The target was an SRPBCC family protein from Pseudomonas, with the sequence: MVLVEYSAGLPCSADQAWKVLREFGGIADWHPAIVKSGIEGEAGILRVGAIRRLALADGAVLRERLTEFDDGGRGLAYVFEESPLPVDGYQARVRVDAVADLVDRCVVRWNARFEVREAGTEAEFEELVRRLIAQGHEGLEGVFRG

The starting minibinder had the sequence: QPFSLTFELILIKALPRFKEELEAAGYSEEEIERKGEEFKKRMRELRREFPGELDEEEVEEIFERAAEEALRQ

The two are predicted to dock like this:
């Protein structure tokens, strides 16, 4: 079992951050590693079971299924439907928390868990997933600073 | 250089090969871990010298140069 936890702040309210993050198919708008994203199918959206398709600059494709959506709690969760990563049981969550008495700040909490297919590669895949999360958070910072 | 998932997977597959070479040469487990970390760092740095998608020769060149530099560290 590999566990990745990453938390970092944004210079915006929790509602402002969530307004961006709740758009499950819109991740390419802020994540610098992702060049194209969208919800599969015609209906598109905020329904558990929806799949987002992500394309990276190198041609890699991920398909991720939404498993939880908590609009009031500013959180969502998803799993891999299809992925080039050699891991199993991949589950990820993001949640946005307000900072007490700071209306222009929030904390985004990212986590993921999975099993590696090749024993002994846990640290490498932990690092890889952490870097993807960190790059995404840096992209979000860019949305709210410029 | 944009993030490349394909390169990261190449790097993760290359690391065991590099560590096996160090084991065969008699390095301690501590040295293997330290040199393994340096090897990953150098692989990523050298990747930036090759714009676009890598072919097999370029991947092998990056491996050899990264391994060489990690051994000097």
């Amino acid at each position: 079992m590999v566990l990745v936890e990453y938390s970092a702040g944004l210079p915006c309210s929790a509602d402002q951050a969530w307004k961006v993050l709740r758009e499950f198919g819109g991740i390419a708008d802020w994540h610098p590693a992702i060049v194209k994203s969208g919800i599969e199918g015609e209906a598109g959206i905020l329904r558990v079971g929806a799949i987002r398709r992500l394309a990276l600059a190198d041609g890699a494709v991920l398909r991720e299924r939404l498993t939880e959506f908590d609009d009031g709690g500013r959180g969502l969760a998803y799993v891999f439907e299809e992925s080039p990563l050699p891991v199993d049981g991949y589950q990820a969550r993001v949640r946005v928390d307000a900072v007490a008495d700071l209306v222009d700040r929030c904390v985004v909490r990212w986590n993921a868990r999975f099993e590696v297919r090749e024993a002994g590669t846990e640290a490498e895949f932990e690092e890889l997933v952490r870097r993807l999360i960190a790059q995404g958070h840096e992209g979000l910072e860019g949305v709210f600073r410029g | 250089q944009p993030f490349s998932l394909t390169f990261e997977l190449i790097l993760i597959k290359a690391l065991p090969r590099f560590k096996e070479e160090l084991e065969a040469a008699g390095y301690s487990e501590e040295e293997i871990e330290r040199k393994g970390e340096e090897f990953k760092k150098r692989m990523r740095e050298l990747r930036r010298e090759f714009p676009g998608e890598l072919d097999e020769e370029e991947v092998e060149e990056i491996f050899e140069r990264a391994a060489e530099e990690a051994l000097r560290q």

All structures and outcomes were computed predictions, and none was confirmed by experiment.

The p.Leu11Val/p.Glu56Asp design gained predicted affinity over the starting binder. Neither binder position, 11 in helix 1 or 56 in helix 3, held a steady target contact before or after substitution. Binder Arg44 stopped packing against the like-charged target Arg131, but the contacts gave no clear explanation for the gain. Both substitutions were carried forward, and this design became the reference.

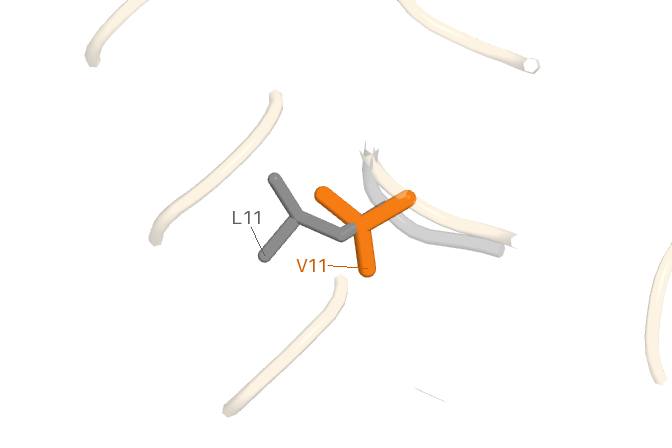
The p.Leu11Val site, with the old side chain gray and the new one orange; target residues, blue in other close-ups, were too distant to draw. Only one of the repeated predictions is pictured each time, with dashes for its possible hydrogen bonds; some don't hold up in repeat predictions, and the text doesn't count them.

In the p.Ile12Phe/p.Lys40Asn design, predicted recognition of the target was far poorer. In the reference, binder Ile12 in helix 1 lay against target Glu124, Phe125 and Leu128, while Lys40 in binder helix 2 formed a salt bridge with target Glu124. The variant could not be placed reliably on the target. Crowding by the larger ring and loss of the charge pair were both plausible causes.

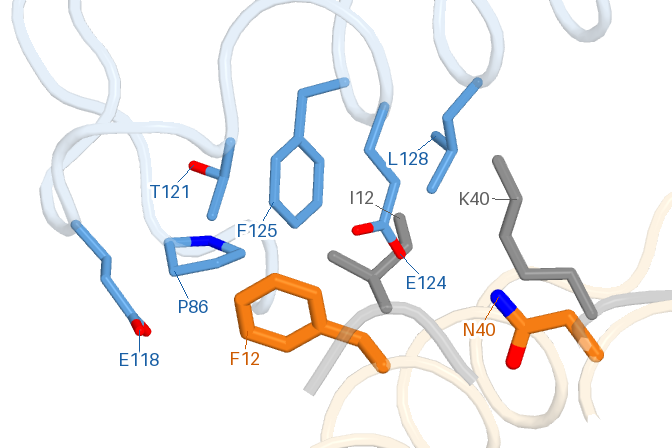
The p.Ile12Phe/p.Lys40Asn substitutions, with target residues including Glu124, Phe125 and Leu128.

The modelled interaction between the target and the p.Pro2Asp/p.Glu8Leu design suffered greatly. Pro2, in the binder's N-terminal loop, had only grazed target Ala57, whereas Glu8 in binder helix 1 had rested on target Leu128 and formed a salt bridge with target Arg131. No dependable bound arrangement emerged. Leucine could not supply that charge pair, although a contribution from the new aspartate could not be excluded.

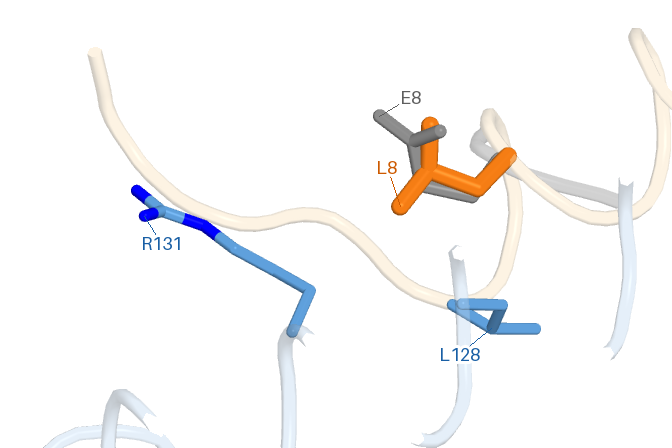
The p.Glu8Leu substitution beside target Leu128 and Arg131.

Predicted binding after p.Thr6Gly/p.Lys40His was much worse than that of the reference. Thr6 in binder helix 1 had hydrogen-bonded to target Asp58 through both backbone and side chain, and glycine kept only the backbone bond. Binder His40 made no steady contact in place of the salt bridge to target Glu124. New packing between binder Leu5 and target Pro84 apparently did not offset these polar losses.

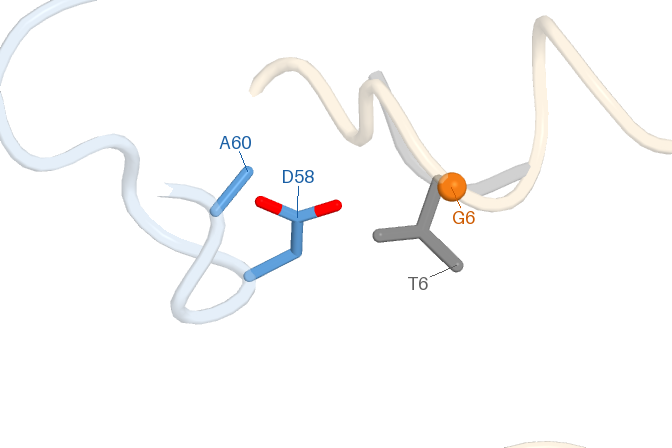
The p.Thr6Gly substitution beside target Asp58 and Ala60.

With p.Phe3Met/p.Arg44Gln, the binder was expected to hold the target more loosely. Phe3, in the binder's N-terminal loop, had nestled against target Ala33, Leu56, Leu128 and Leu132. Methionine retained the latter pair, reached target Arg131 and added a backbone hydrogen bond to target Gln135. In binder helix 2, Gln44 removed a positive charge near target Arg131 and made no steady contact. The flexible methionine may have suited the hydrophobic patch less well than a ring, but the substitutions were not separated.

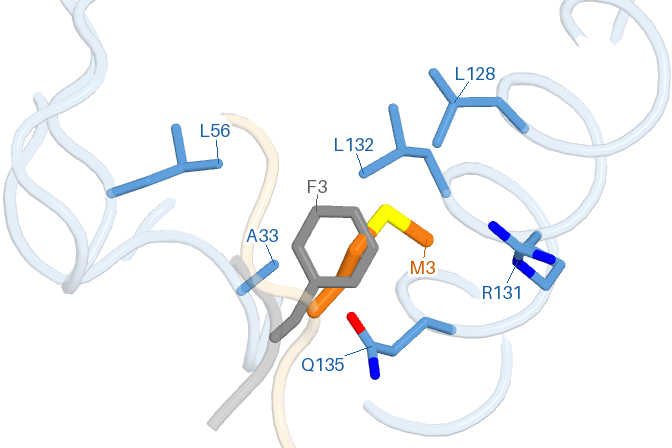
The p.Phe3Met substitution among target Ala33, Leu56, Leu128, Arg131, Leu132 and Gln135.

The computed affinity of p.Phe3His/p.Leu15Val declined from the reference. Binder His3 kept none of the phenylalanine's steady contacts, whereas Val15 in binder helix 1 still leaned on target Glu124. Binder Pro16 gained contact with target Thr121, but binder Ser4 lost its hydrogen bond to target Asp58 and binder Glu8 left target Leu128. This suggested that a more polar ring anchored the N-terminal segment poorly.

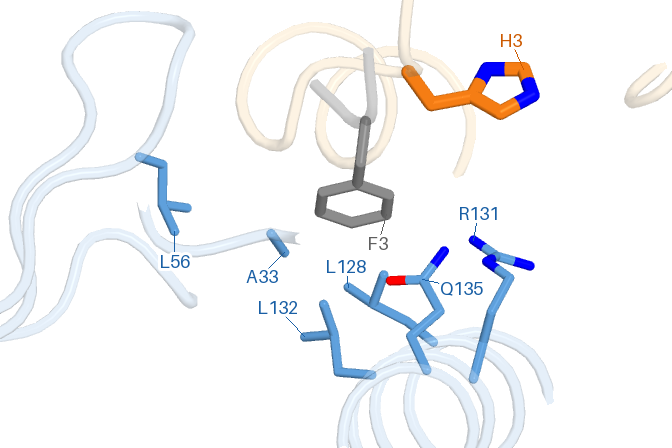
The p.Phe3His substitution, with target residues including Ala33, Leu56, Leu128 and Leu132.

The p.Leu15Trp/p.Arg44His design lost predicted affinity. Binder Trp15 preserved the packing against target Glu124 and added a hydrogen bond to it, and binder Leu5 gained contact with target Pro84. Binder His44 made no steady contact where arginine had stood near target Arg131. These seemingly favorable changes did not explain the loss.

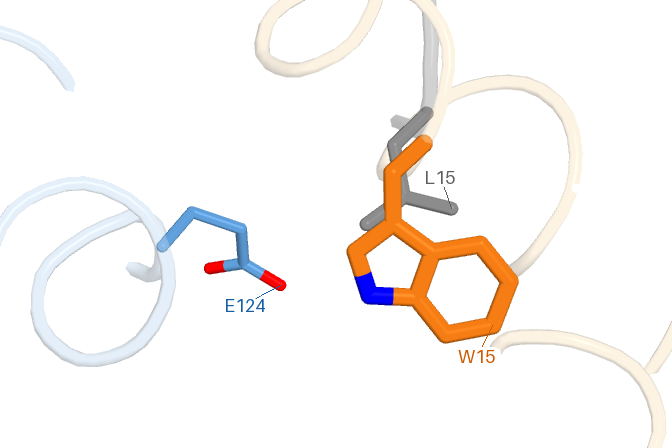
The p.Leu15Trp substitution beside target Glu124.

In the p.Pro16Ala/p.Glu20Lys design, predicted recognition of the target was better. Both substitutions lay in binder helix 1. Lys20 formed a salt bridge with target Glu118, where glutamate had made no steady contact. Binder Ala16 brushed target Glu118 and Thr121, much as proline had brushed Glu118, and binder Phe3 lost contact with target Ala33. The charge reversal probably suited this acidic part of the target, and removing proline may have steadied the helix. Both substitutions were retained in the new reference.

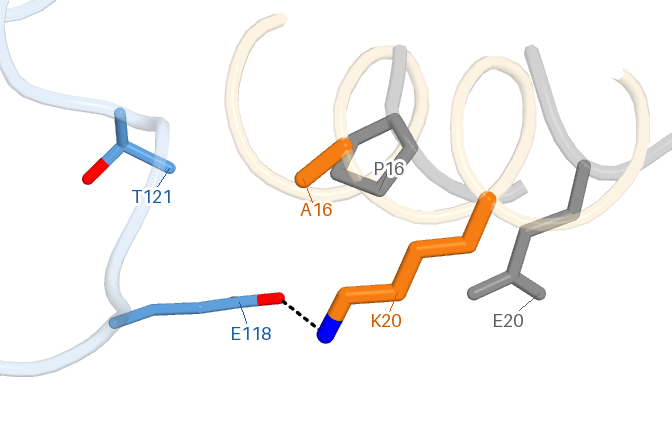
The p.Pro16Ala/p.Glu20Lys substitutions beside target Glu118 and Thr121.

The modelled interaction between the target and the p.Glu53Pro/p.Gln73Ser design benefited. Both binder positions lay outside the helices and had no steady target contact before or after substitution, so the contacts left the gain unexplained. Proline might have stiffened the loop preceding helix 3. This design became the reference, with the earlier accepted substitutions included.

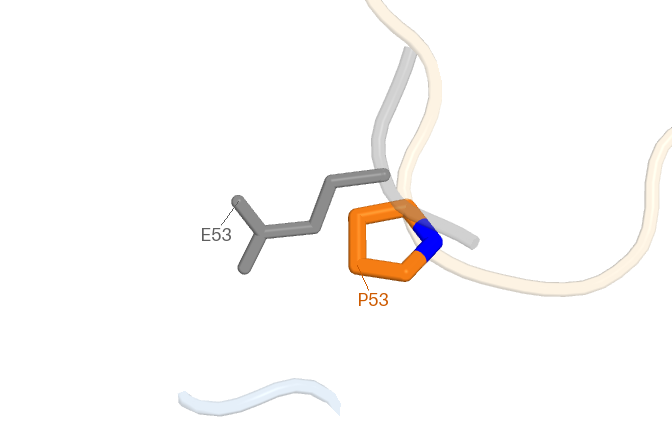
The p.Glu53Pro substitution, with no target residue near enough to draw.

Predicted binding after p.Glu8Arg/p.Ala16Leu was far worse than that of the reference. Binder Glu8 had packed against target Leu128 and Arg131 and paired with the latter's charge; arginine only skimmed these residues and Leu132. Binder Leu16 settled against target Glu118 and Thr121, but binder Phe3 left target Leu128 and Leu132, and binder Ser4 lost its hydrogen bond to target Asp58. Replacing attraction to Arg131 with repulsion plausibly unsettled the neighboring binder loop.

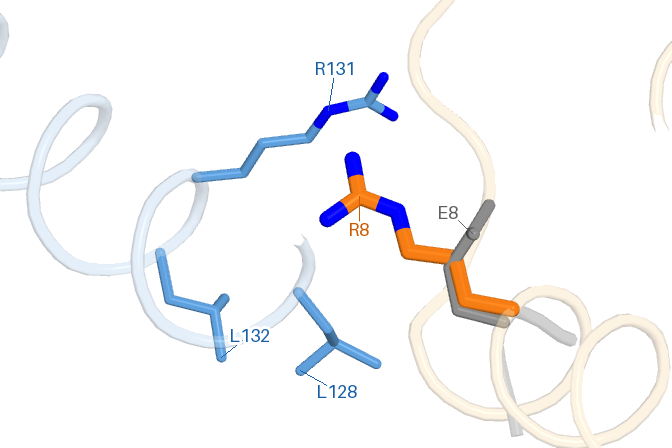
The p.Glu8Arg substitution beside target Leu128, Arg131 and Leu132.

With p.Glu8Asp/p.Ile12Val, the binder was expected to hold the target much more loosely. Binder Asp8 kept the salt bridge to target Arg131 and the contact with target Leu128, but no longer packed against Arg131. Binder Val12 retained target Thr121, Glu124 and Phe125 but fell short of Leu128. Although binder Phe3 gained contact with target Arg131, the result suggested that side-chain reach mattered at one or both positions, even with the chemistry conserved.

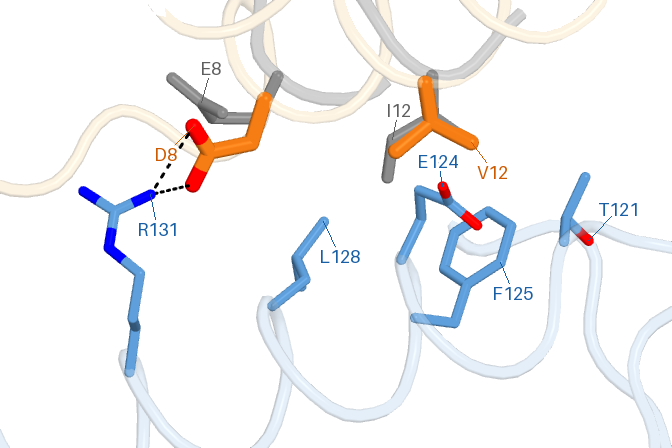
The p.Glu8Asp/p.Ile12Val substitutions with target Thr121, Glu124, Phe125, Leu128 and Arg131.

The computed affinity of p.Leu5His/p.Leu9Ile declined steeply from the reference. Leu5 in binder helix 1 had sat among target Leu56, Ala60, Leu85 and Leu128. Histidine exchanged these for target Leu132, keeping the backbone hydrogen bond to target Asp58. One turn along, binder Ile9 retained target Pro84 and gained Leu85 and Pro86, but lost Phe125. Binder Lys13 also reached target Pro86, while binder Ser4 and Glu8 lost some packing. The polar histidine and branched isoleucine may both have fitted this hydrophobic surface poorly.

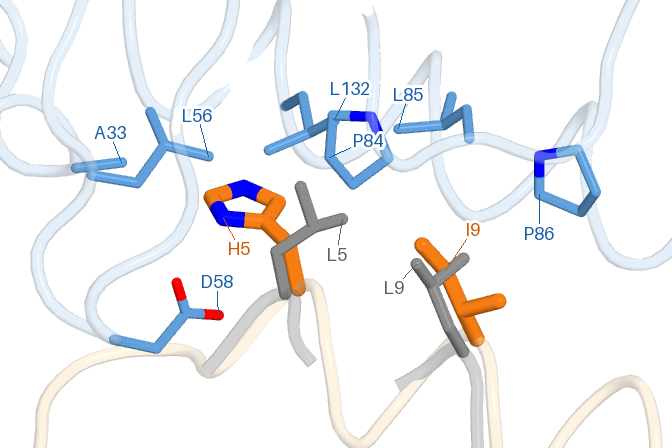
The p.Leu5His/p.Leu9Ile substitutions, with target residues including Leu56, Asp58, Pro84, Leu85 and Leu132.

The p.Ser4Asn/p.Leu9Asp design showed a large loss of predicted affinity. Ser4 in the binder loop had touched and hydrogen-bonded to target Asp58, and binder Leu9 had covered target Pro84 and Phe125. No reliable complex was obtained. The cost of burying a carboxylate against nonpolar residues offered a likely reason, though the effect of Asn4 was not isolated.

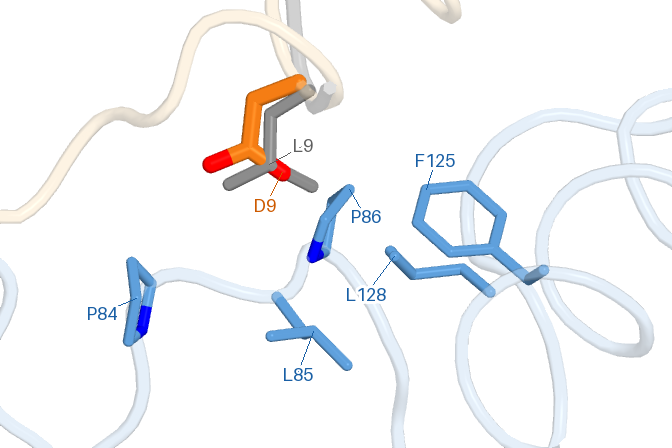
The p.Leu9Asp substitution, superposed on the earlier design's pose, with target Pro84, Leu85, Pro86, Phe125 and Leu128.

In the p.Leu5Phe/p.Leu9Ala design, predicted recognition of the target was much poorer. Binder Phe5 contacted target Leu85, Leu128 and Leu132 but lost Leu56, Ala60 and the backbone bond to Asp58, while binder Ala9 kept only target Phe125. Binder Thr6 and Lys13 found new packing, but binder Glu8 lost its salt bridge and packing with target Arg131, and binder Phe3 left target Leu132. Redistributing hydrophobic bulk appeared to have shifted the helix.

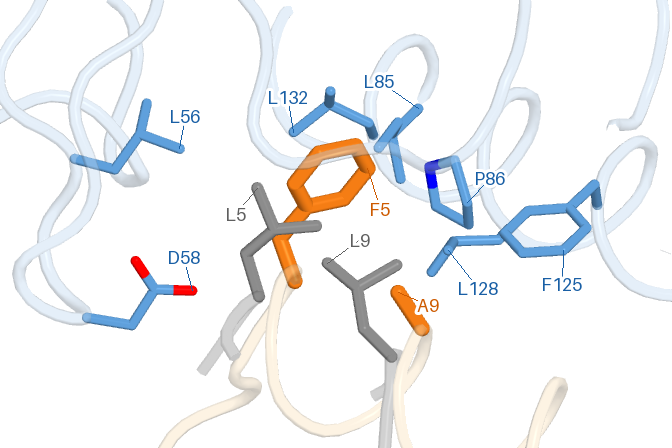
The p.Leu5Phe/p.Leu9Ala substitutions, with target residues including Leu85, Phe125, Leu128 and Leu132.

The modelled interaction between the target and the p.Phe3Asn/p.Lys40Asn design suffered severely. Neither asparagine made a steady contact, whereas binder Phe3 had lain against target Leu128 and Leu132, and binder Lys40 had paired with target Glu127 in this reference. Packing also lapsed between binder Leu5 and target Ala60, and between binder Glu8 and target Arg131. Small neutral amides presumably replaced neither the hydrophobic ring nor the long cationic chain.

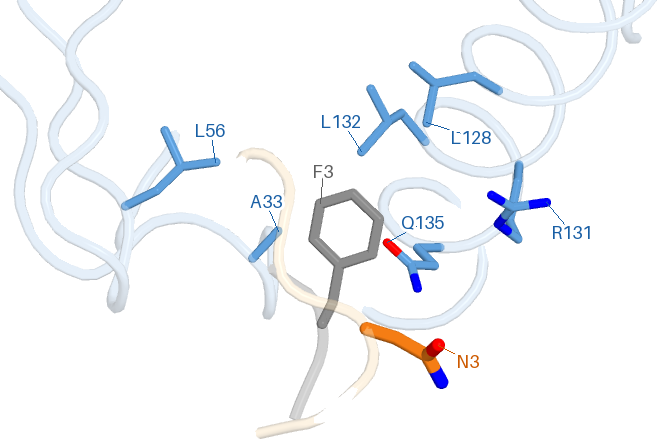
The p.Phe3Asn substitution, with target residues including Leu128, Arg131 and Leu132.

Predicted binding after p.Leu5Gly/p.Leu9His was far weaker than that of the reference. The two binder leucines had together covered target Leu56, Ala60, Pro84, Leu85, Phe125 and Leu128, and without them the binder's placement was uncertain. Glycine probably left a cavity and loosened the start of the helix, while histidine brought polarity to a nonpolar surface.

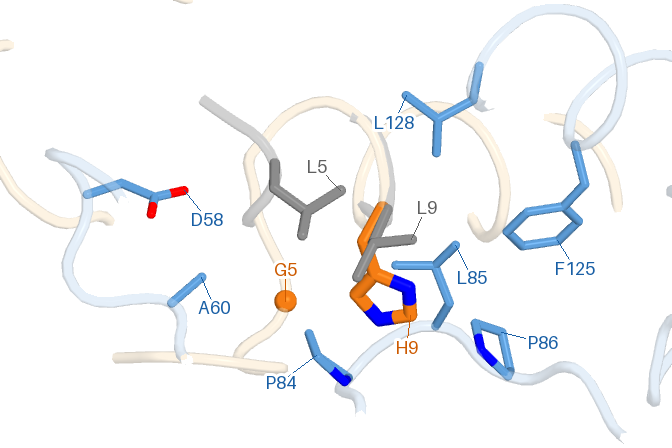
The p.Leu5Gly/p.Leu9His substitutions, overlaid on the earlier design's pose, with target residues including Ala60, Pro84, Leu85, Phe125 and Leu128.

With p.Leu5Phe/p.Arg44Tyr, the binder was expected to hold the target far more loosely. Here binder Phe5 kept target Leu56, Ala60, Leu85 and the backbone bond to Asp58, trading Leu128 for Pro84 and Leu132. Binder Tyr44 scarcely reached target Arg131, and binder Ser4 and Glu8 lost packing against target Asp58 and Arg131, respectively. Both Phe5 designs thus disturbed neighboring contacts, consistent with an oversized ring, although neither tested it alone.

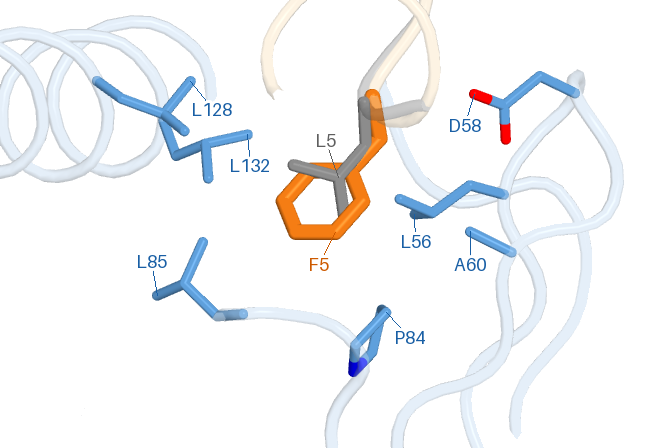
The p.Leu5Phe substitution, with target residues including Leu56, Ala60, Pro84, Leu85 and Leu132.

The computed affinity of p.Leu9Gln/p.Arg44Tyr fell far below that of the reference. Binder Leu9 had contacted target Pro84 and Phe125, whereas binder Arg44 had merely stood near the like charge of target Arg131. The variant had no trustworthy pose from which to read new contacts. Even an uncharged polar group seemed ill suited to position 9, but Tyr44 had also accompanied the preceding large loss.

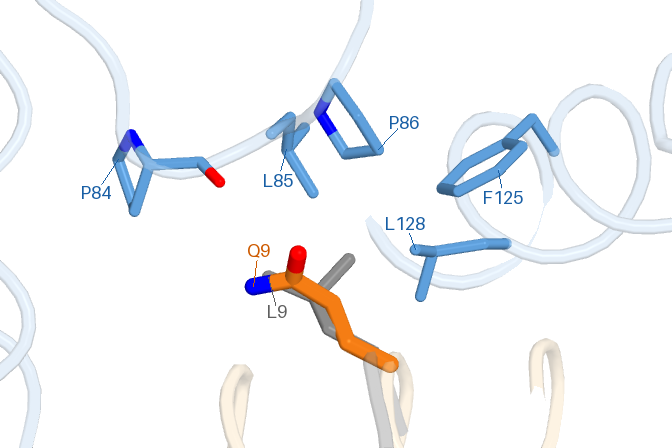
The p.Leu9Gln substitution with target Pro84, Leu85, Pro86, Phe125 and Leu128.

The p.Leu9Glu/p.Arg44Lys design incurred a large loss of predicted affinity. Binder Lys44 conserved the positive charge that had stood near target Arg131, while binder Glu9 put an acid where leucine had met target Pro84 and Phe125. Again, no bound arrangement was predicted with confidence. As with aspartate, a charge on this hydrophobic patch was the likelier cause, though not an isolated one.

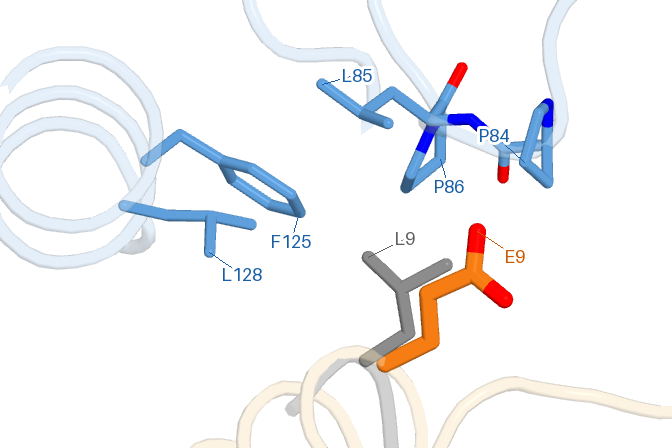
The p.Leu9Glu substitution, superposed on the earlier design's pose, with target Pro84, Leu85, Pro86, Phe125 and Leu128.

The best design overall carried p.Leu11Val/p.Pro16Ala/p.Glu20Lys/p.Glu53Pro/p.Glu56Asp/p.Gln73Ser. Its predicted binding was far better than that of the starting binder, and its interface was modelled with confidence. Its sequence was: QPFSLTFELIVIKALARFKKELEAAGYSEEEIERKGEEFKKRMRELRREFPGPLDDEEVEEIFERAAEEALRS

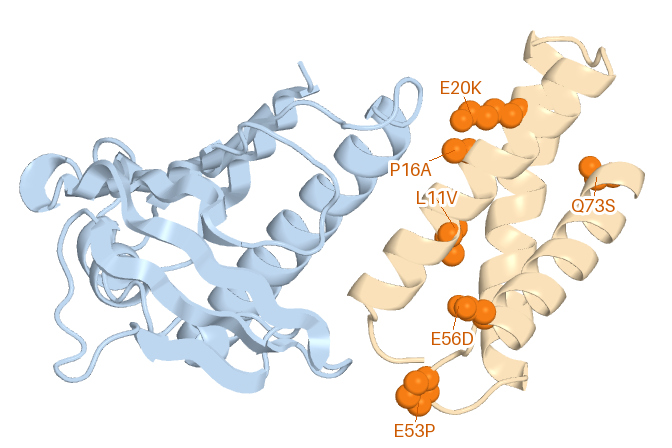
The whole final complex, with the target pale blue, the binder pale orange and the side chains that differed from the start shown as orange spheres.

The predictions favored an interface carried by the binder's N-terminal loop and helix 1, with closely fitted hydrophobic side chains. These were Phe3 against target Leu128 and Leu132, Leu5 among target Leu56, Ala60, Leu85 and Leu128, Leu9 over target Pro84 and Phe125, and Ile12 against target Thr121, Glu124, Phe125 and Leu128. Around this core, the favored binder offered the small hydroxyl residues Ser4 and Thr6 to target Asp58, and Glu8 to target Arg131. Binder Lys19, Lys20 and Lys40 met target Glu124, Glu118 and Glu127, respectively. Gains came from designs that left the core unchanged and altered the rim or positions away from the target.

Because substitutions came in pairs, individual effects remained inferences. With that limit, the predictions disfavored polar or charged residues at binder positions 3, 5 and 9, larger or smaller side chains at 5 and 12, and a smaller or differently branched one at 9. They also disfavored designs that neutralized, reversed or shortened the acid at position 8, or gave up the Thr6 hydroxyl or the Lys40 charge.